# Designing a minibinder against an Azoarcus IclR-like protein

The target is an IclR-like helix-turn-helix domain-containing protein from Azoarcus, possibly represented here by a single domain.

Target sequence: MLLARYEIRNLRRWFDDFDRDILLPILLGEIALHNIGAYENGAGTRKTLDDPDDLCPLKPCNAYSIAAATGLPRETVRRKIVRLIELGWIRKRHNGHLYVTAEAINHFGSILGTRQLSELLTTADRARRLIDK

Starting binder, with 73 residues in three helices: DDDDEEVVRVQYFMFRFSIRIVVEDEDMSNAEKRRQLRQVRDRVDRFARRRGVDNERIRALRRALRRLLRRLQ

The site spans helices bearing target I36, I105 and G113, strands bearing R91 and V100, and a loop running from D51 to L58. All structures and binding outcomes here are predicted from models, not measured.

Each candidate is compared with the parent sequence, the best design so far. Changes are always in the binder, and target residues are marked as such.

## Candidate 1

Problem: In helix 1, R16 hydrogen-bonds to target Y39 and D54, F17 sits among target N35, I36, L58, V100 and I105, and S18 meets target A102 and I105. Loop residue E26 grazes target H94. How does R16G + F17S + S18P + E26Q fare?

Solution: The calculation strongly disfavors it and finds no reliable pose. Losing the ring probably empties a hydrophobic pocket, while glycine and proline may destabilize the helix.

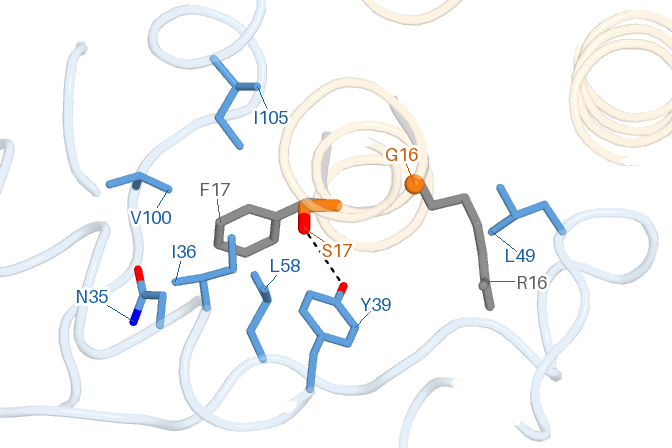
F17S and R16G (old side chains gray, new orange) near target I36, Y39 and L58 (blue). Throughout, dashed lines are the polar contacts of just the one model drawn; a bond that most other predictions lack is treated as absent in the text.

## Candidate 2

Problem: F17 and S18 both face target I105, E26 skims target H94, and E56 in helix 3 has no lasting partner. What does F17A + S18I + E26N + E56Y do?

Solution: It is strongly disfavored, with no dependable placement. Alanine likely underfills the pocket, and isoleucine may crowd position 18.

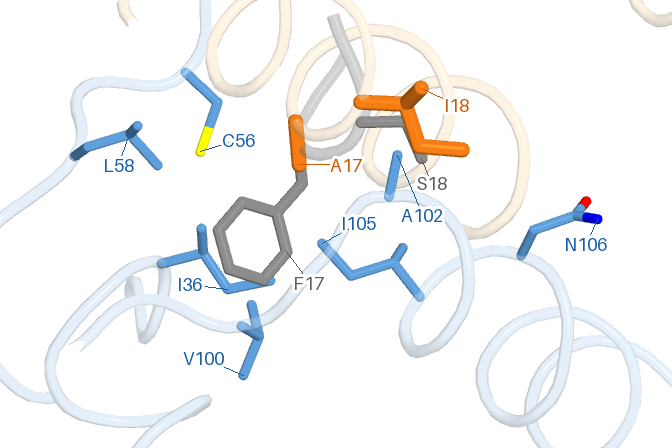
F17A and S18I near target I36, A102 and I105.

## Candidate 3

Problem: V10 touches target G113, Y12 rests on target L49, F17 occupies its pocket, and R43 in helix 2 hydrogen-bonds to target N106. What follows from V10M + Y12R + F17L + R43M?

Solution: This set is heavily disfavored and cannot be positioned with confidence. Leucine may be a poor substitute for a flat ring, though any of the changes could be responsible.

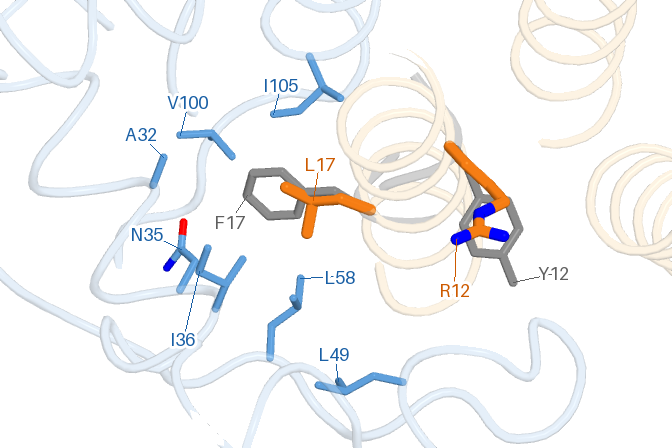
F17L and Y12R near target I36, L49 and L58.

## Candidate 4

Problem: E24, at the end of helix 1, lies against target P57 and L58 and hydrogen-bonds to the L58 backbone. How does E24Q compare?

Solution: The calculation favors it, and it becomes the parent sequence. Q24 hydrogen-bonds to the backbone of both target C56 and L58. Unlike a charged glutamate, an amide can donate as well as accept hydrogen bonds, which probably suits this loop.

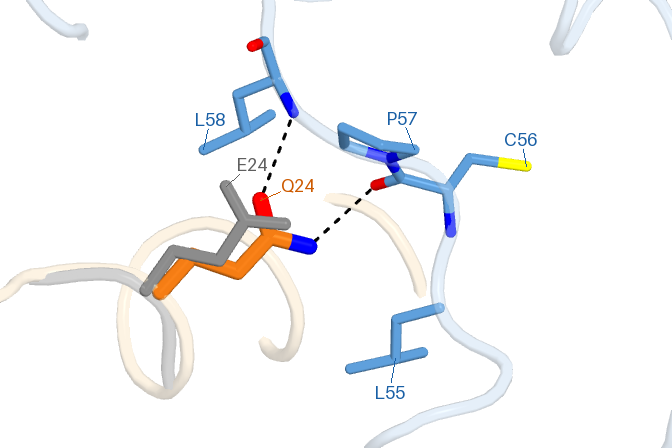
E24Q beside target C56, P57 and L58.

## Candidate 5

Problem: Q11 brushes target G109, S110 and G113, V23 leans on target L55, and R43 bonds to target N106. What about Q11T + V23E + R43I?

Solution: It is sharply disfavored, and its pose is uncertain. A charge beside target L55 and the loss of a polar partner for target N106 are both plausible costs.

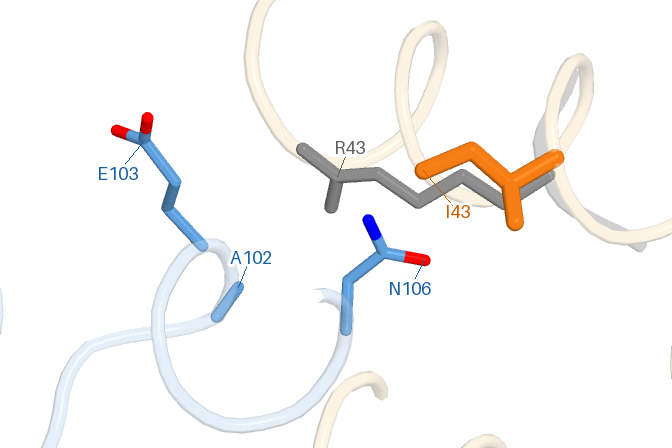
R43I, overlaid on the parent's pose, near target A102, E103 and N106.

## Candidate 6

Problem: E6 grazes target L117, and V10 touches target G113 and L117. In helix 3, R67 contacts target D50 and R71 contacts target P52. How does E6N + V10I + R67I + R71K perform?

Solution: The calculation has no real preference, so the parent sequence stays. I10 keeps valine's partners and N6 remains marginal. I67 meets target P52 while K71 forms a salt bridge with target D53, suggesting an even trade.

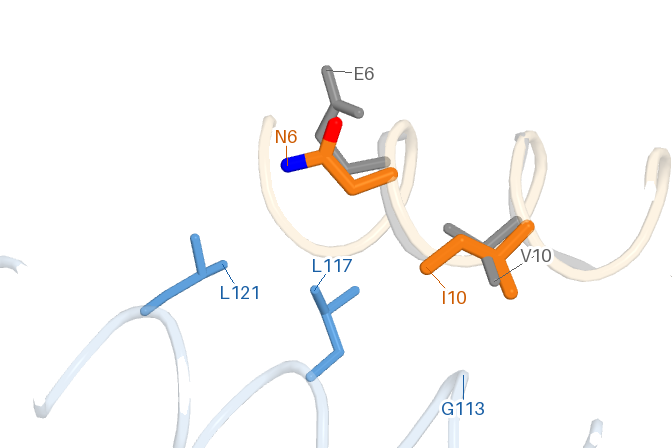
V10I and E6N near target G113, L117 and L121.

## Candidate 7

Problem: F17 fills its pocket, Q11 skims the helix around target S110, and A60 in helix 3 lightly touches target L49 and D50. What results from Q11S + F17W + A60S?

Solution: The calculation strongly disfavors this combination. Neither serine holds a contact. W17 reaches target A32 but loses N35 and L58, so the larger ring may fit poorly.

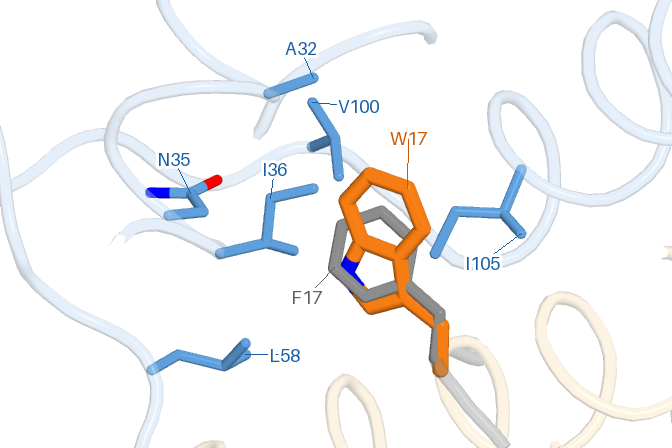
F17W among target A32, N35, I36 and L58.

## Candidate 8

Problem: F17 sits in the pocket, loop residue D27 hydrogen-bonds to target H94, and L61 in helix 3 covers target L49. How does F17I + D27Q + L61I fare?

Solution: It is heavily disfavored and yields no trustworthy pose. Branched isoleucine probably cannot fill the ring's space, although the other changes may contribute.

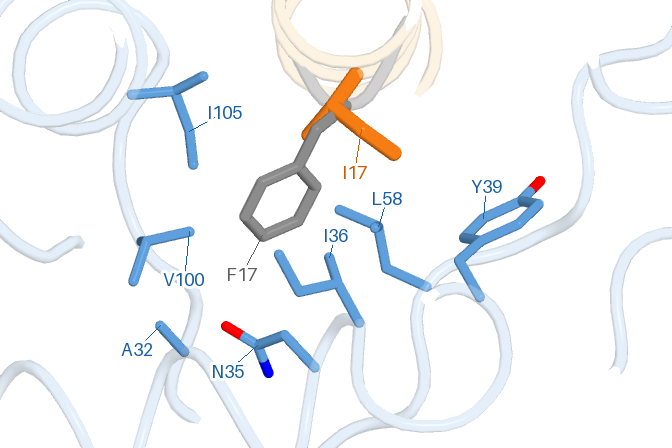
F17I among target I36, L58, V100 and I105.

## Candidate 9

Problem: D3 grazes target L121, V10 meets target G113 and L117, and F17 holds the pocket. R20 forms a salt bridge with target E40 and hydrogen-bonds to the target C56 backbone. What does D3V + V10A + F17Y + R20Y do?

Solution: Here the result is strongly disfavored. V3 gains contact with target S118, but A10 loosens and Y20 loses arginine's polar bonds. Y17 trades target N35, L58 and V100 for Y39 and C56, perhaps because the pocket cannot accommodate a hydroxyl.

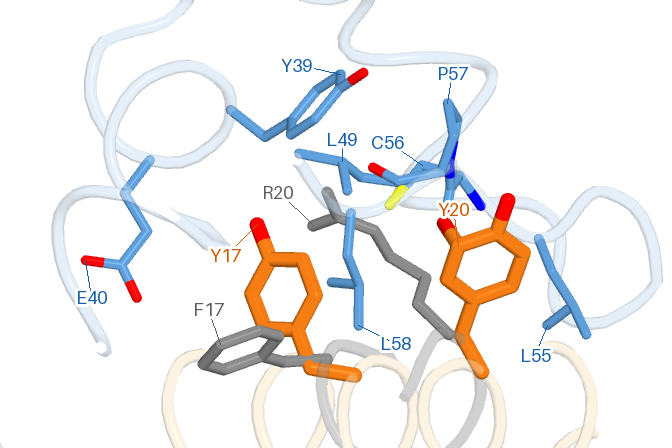
R20Y and F17Y near target Y39, E40, C56 and L58.

## Candidate 10

Problem: R20 pairs with target E40 and lines the loop at target L55, while D27, R43 and R67 hydrogen-bond to target H94, N106 and D50, respectively. What about R20K + D27N + R43T + R67P?

Solution: The calculation disfavors it by a wide margin. K20 loses target E40 and L55, N27 retains only part of the hold on target H94, and T43 and P67 disengage. These losses probably add up, and proline may distort helix 3.

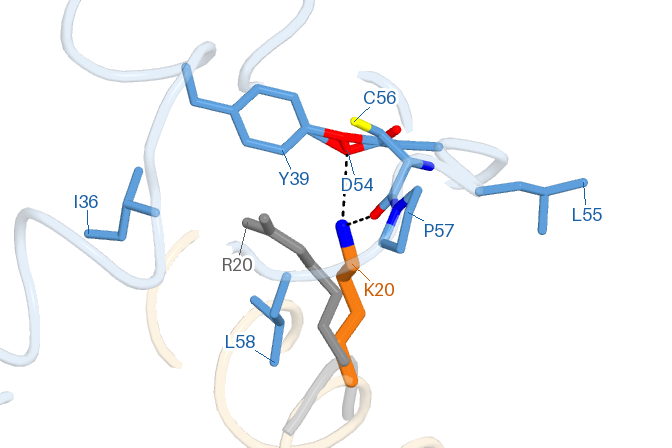
R20K beside target L55, C56 and L58.

## Candidate 11

Problem: Q11 only brushes target G109, S110 and G113. How does Q11N compare?

Solution: It is neither favored nor disfavored, and is not kept. N11 grazes target G113 and T114, apparently exchanging one marginal contact for another.

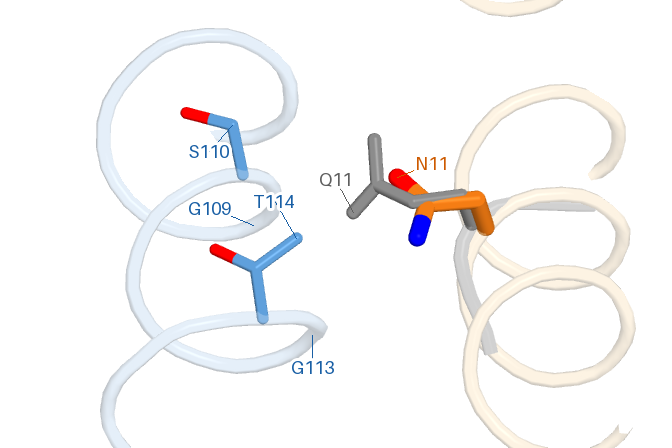
Q11N near target G109, S110, G113 and T114.

## Candidate 12

Problem: S18 lightly touches target A102, I105 and N106. In helix 2, Q39 has no steady partner and R43 bonds to target N106. What follows from S18A + Q39S + R43H?

Solution: Favored by the calculation, this becomes the parent sequence. A18 nestles against target A102 and I105, H43 rests on target N106, S39 stays free, and F17 now reaches target A32. Small, helix-friendly alanine plausibly suits this nonpolar spot, though its effect is not isolated.

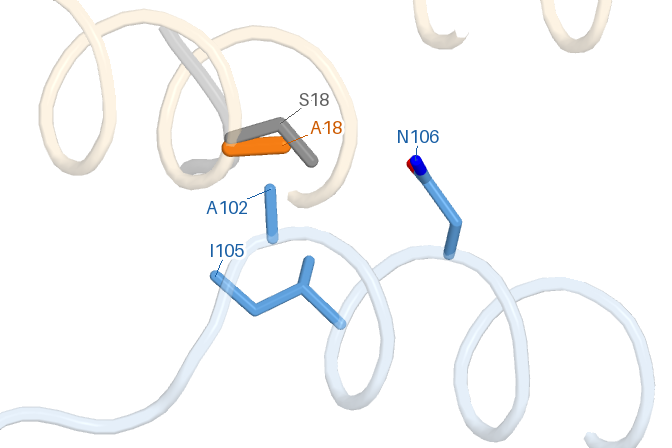
S18A beside target A102, I105 and N106.

## Candidate 13

Problem: A18 sits against target A102 and I105, R51 in helix 2 bonds to the target G113 backbone, and R57 in helix 3 has no lasting contact. How does A18V + R51K + R57L perform?

Solution: It is strongly disfavored. V18 keeps alanine's partners, but I21 loses target I105 and Q24 loosens from target L58, hinting that extra bulk displaces the helix. K51 and L57 make no steady contact, so arginine's lost bond may also matter.

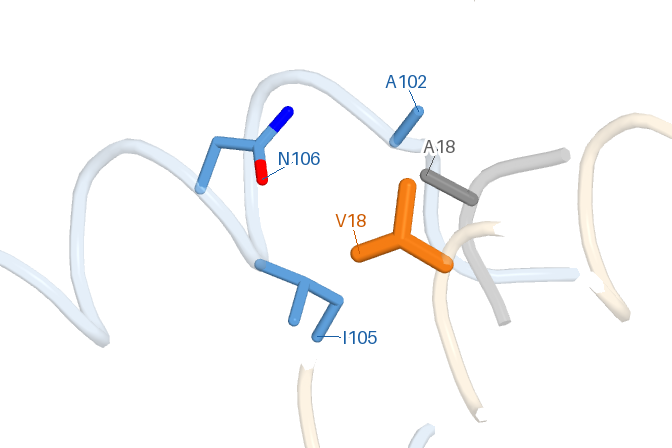
A18V beside target A102, I105 and N106.

## Candidate 14

Problem: F17 contacts target A32, N35, I36, L58, V100 and I105. What does F17M do alone?

Solution: The calculation disfavors it. M17 loses target A32 and V100, and I21 slips off target I105. This isolated change suggests that the pocket needs the ring's shape as well as its hydrophobicity.

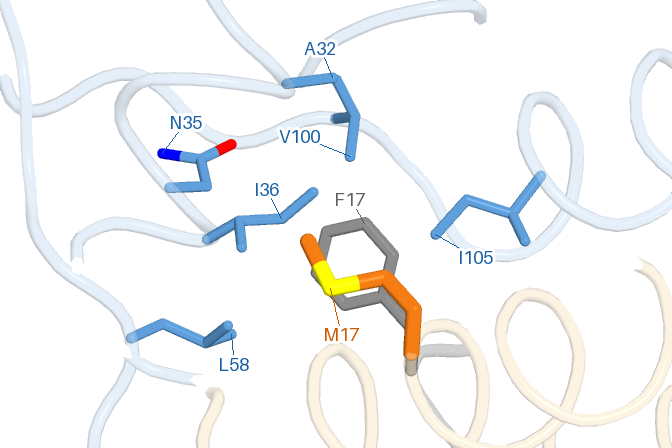
F17M among target A32, I36, V100 and I105.

## Candidate 15

Problem: V7 touches target G113 and L117, Q11 skims target G113, and M14 lies on target I105 and G109. V40 in helix 2 grazes target N106. What results from V7I + Q11N + M14F + V40T?

Solution: This combination is favored and becomes the parent sequence. F14 extends to target L112, N11 hydrogen-bonds to the target G113 backbone, T40 hydrogen-bonds to target N106, and I7 makes only light contact. Target G109, lacking a side chain, probably leaves room for a ring. No change can claim sole credit, and Q11N was neutral alone.

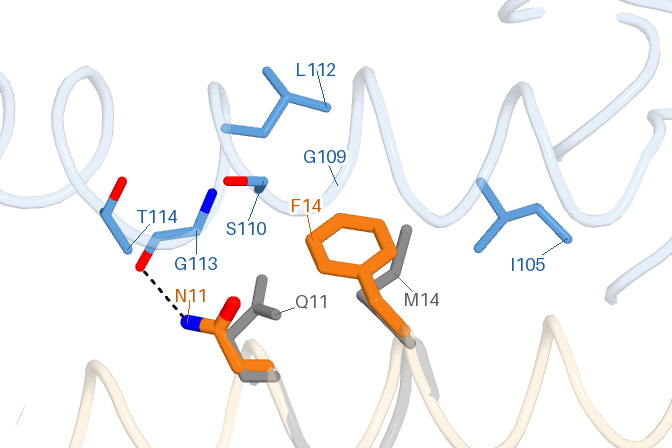
M14F and Q11N near target I105, G109, L112 and G113.

## Candidate 16

Problem: A60 rests on target P52. How does A60G fare?

Solution: The calculation is indifferent, and the parent sequence remains. G60 loses the contact, which appears to contribute little.

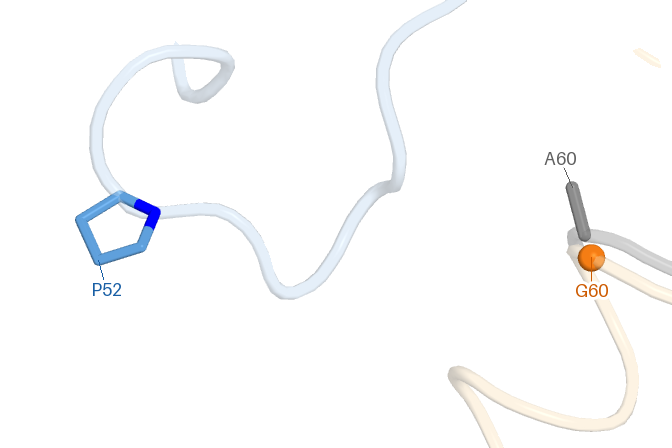
A60G near target P52.

## Candidate 17

Problem: E26 grazes target R93, R57 now forms a salt bridge with target D50, and A60 touches target P52. What about E26A + R57E + A60L?

Solution: Neither version is favored, so the parent sequence stands. A26 and E57 have no steady partners, while L60 meets target K47. The salt bridge may be too exposed to matter much.

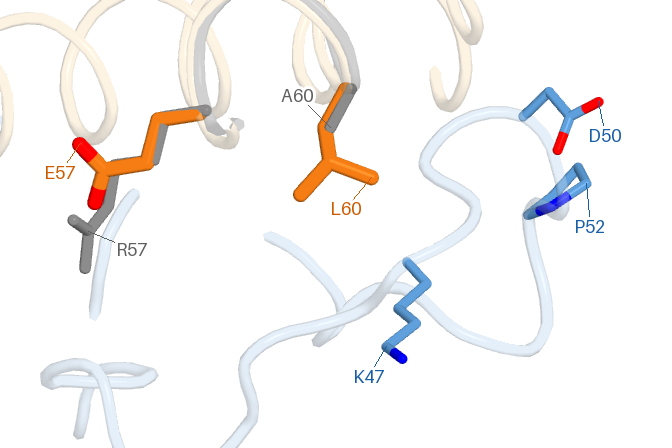
A60L and R57E near target K47, D50 and P52.

## Candidate 18

Problem: R50 in helix 2 has no lasting target contact. What does R50E do?

Solution: The calculation rates it about even, and it is not adopted. E50 also stays free, which likely explains the tolerance, although Q36 loses its hydrogen bond to target E103.

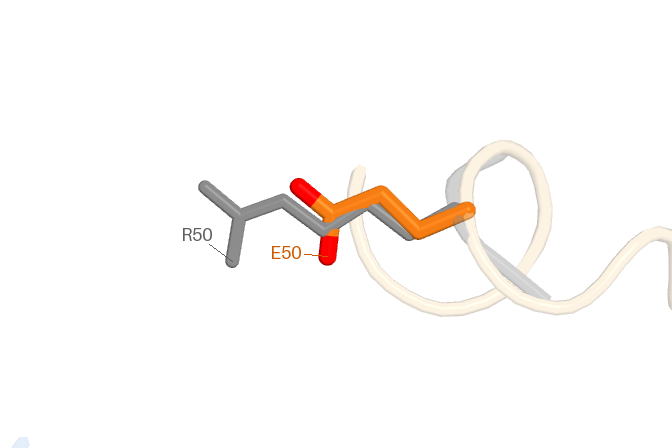
R50E at binder position 50.

## Candidate 19

Problem: D4 has no steady partner, F17 fills the pocket, and Q36 in helix 2 bonds to target E103. How does D4N + F17I + Q36E compare?

Solution: It is disfavored by the calculation. N4 stays free, while I17 picks up target Y39 but loses A32, N35, L58 and V100. An underfilled pocket is the likely cost, and target E103 may repel E36.

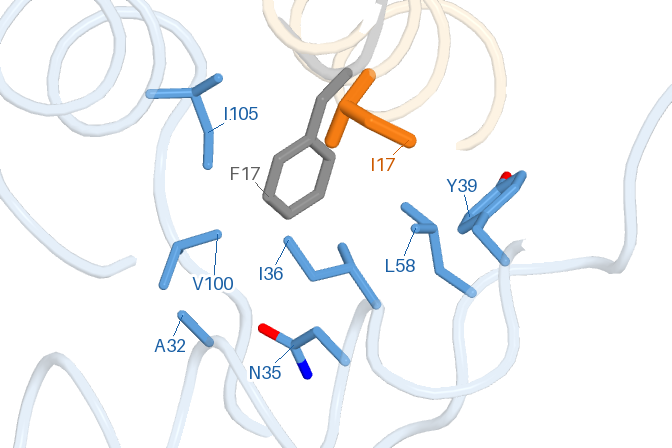
F17I among target I36, Y39, L58 and I105.

## What the target wants from a binder

The best design is candidate 15, which carries V7I + Q11N + M14F + S18A + E24Q + Q39S + V40T + R43H. The calculation strongly favors it over the start and models its interface confidently.

Final sequence: DDDDEEIVRVNYFFFRFAIRIVVQDEDMSNAEKRRQLRSTRDHVDRFARRRGVDNERIRALRRALRRLLRRLQ

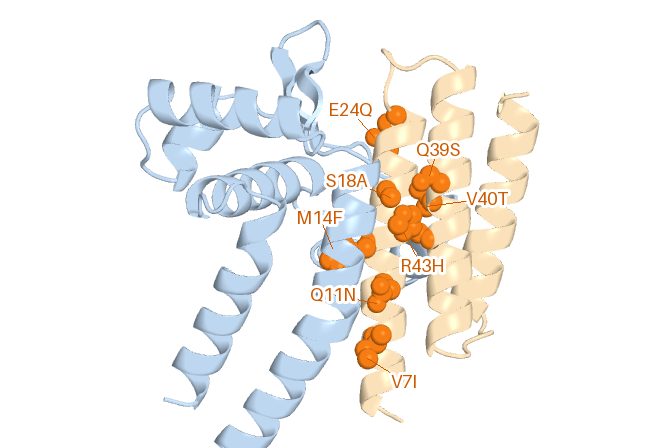
The final complex, with the target pale blue, the binder pale orange and changed side chains as orange spheres.

The predictions favor a hydrophobic face on helix 1, centered on F17 in the pocket around target I36, L58, V100 and I105. Every candidate replacing that phenylalanine is disfavored, though only methionine is tested alone. Around it, the favored design has aromatic F13 and F14, small A18 and aliphatic I21.

Polar groups border this core. Neutral Q24, the only gain traced to a single change, bonds to the target's loop backbone, as do R16 and R20. Acidic D25 pairs with target R91 and R93, D27 bonds to target H94, and N11 and T40 reach target G113 and N106. Positions 50, 57 and 60 appear permissive.

The predictions argue against replacing F17 or restoring a negative charge at 24. Less certainly, because these changes come in groups, they discourage bulky or branched residues at 18, replacing R20, adding a charge at 23, and putting proline in the helices.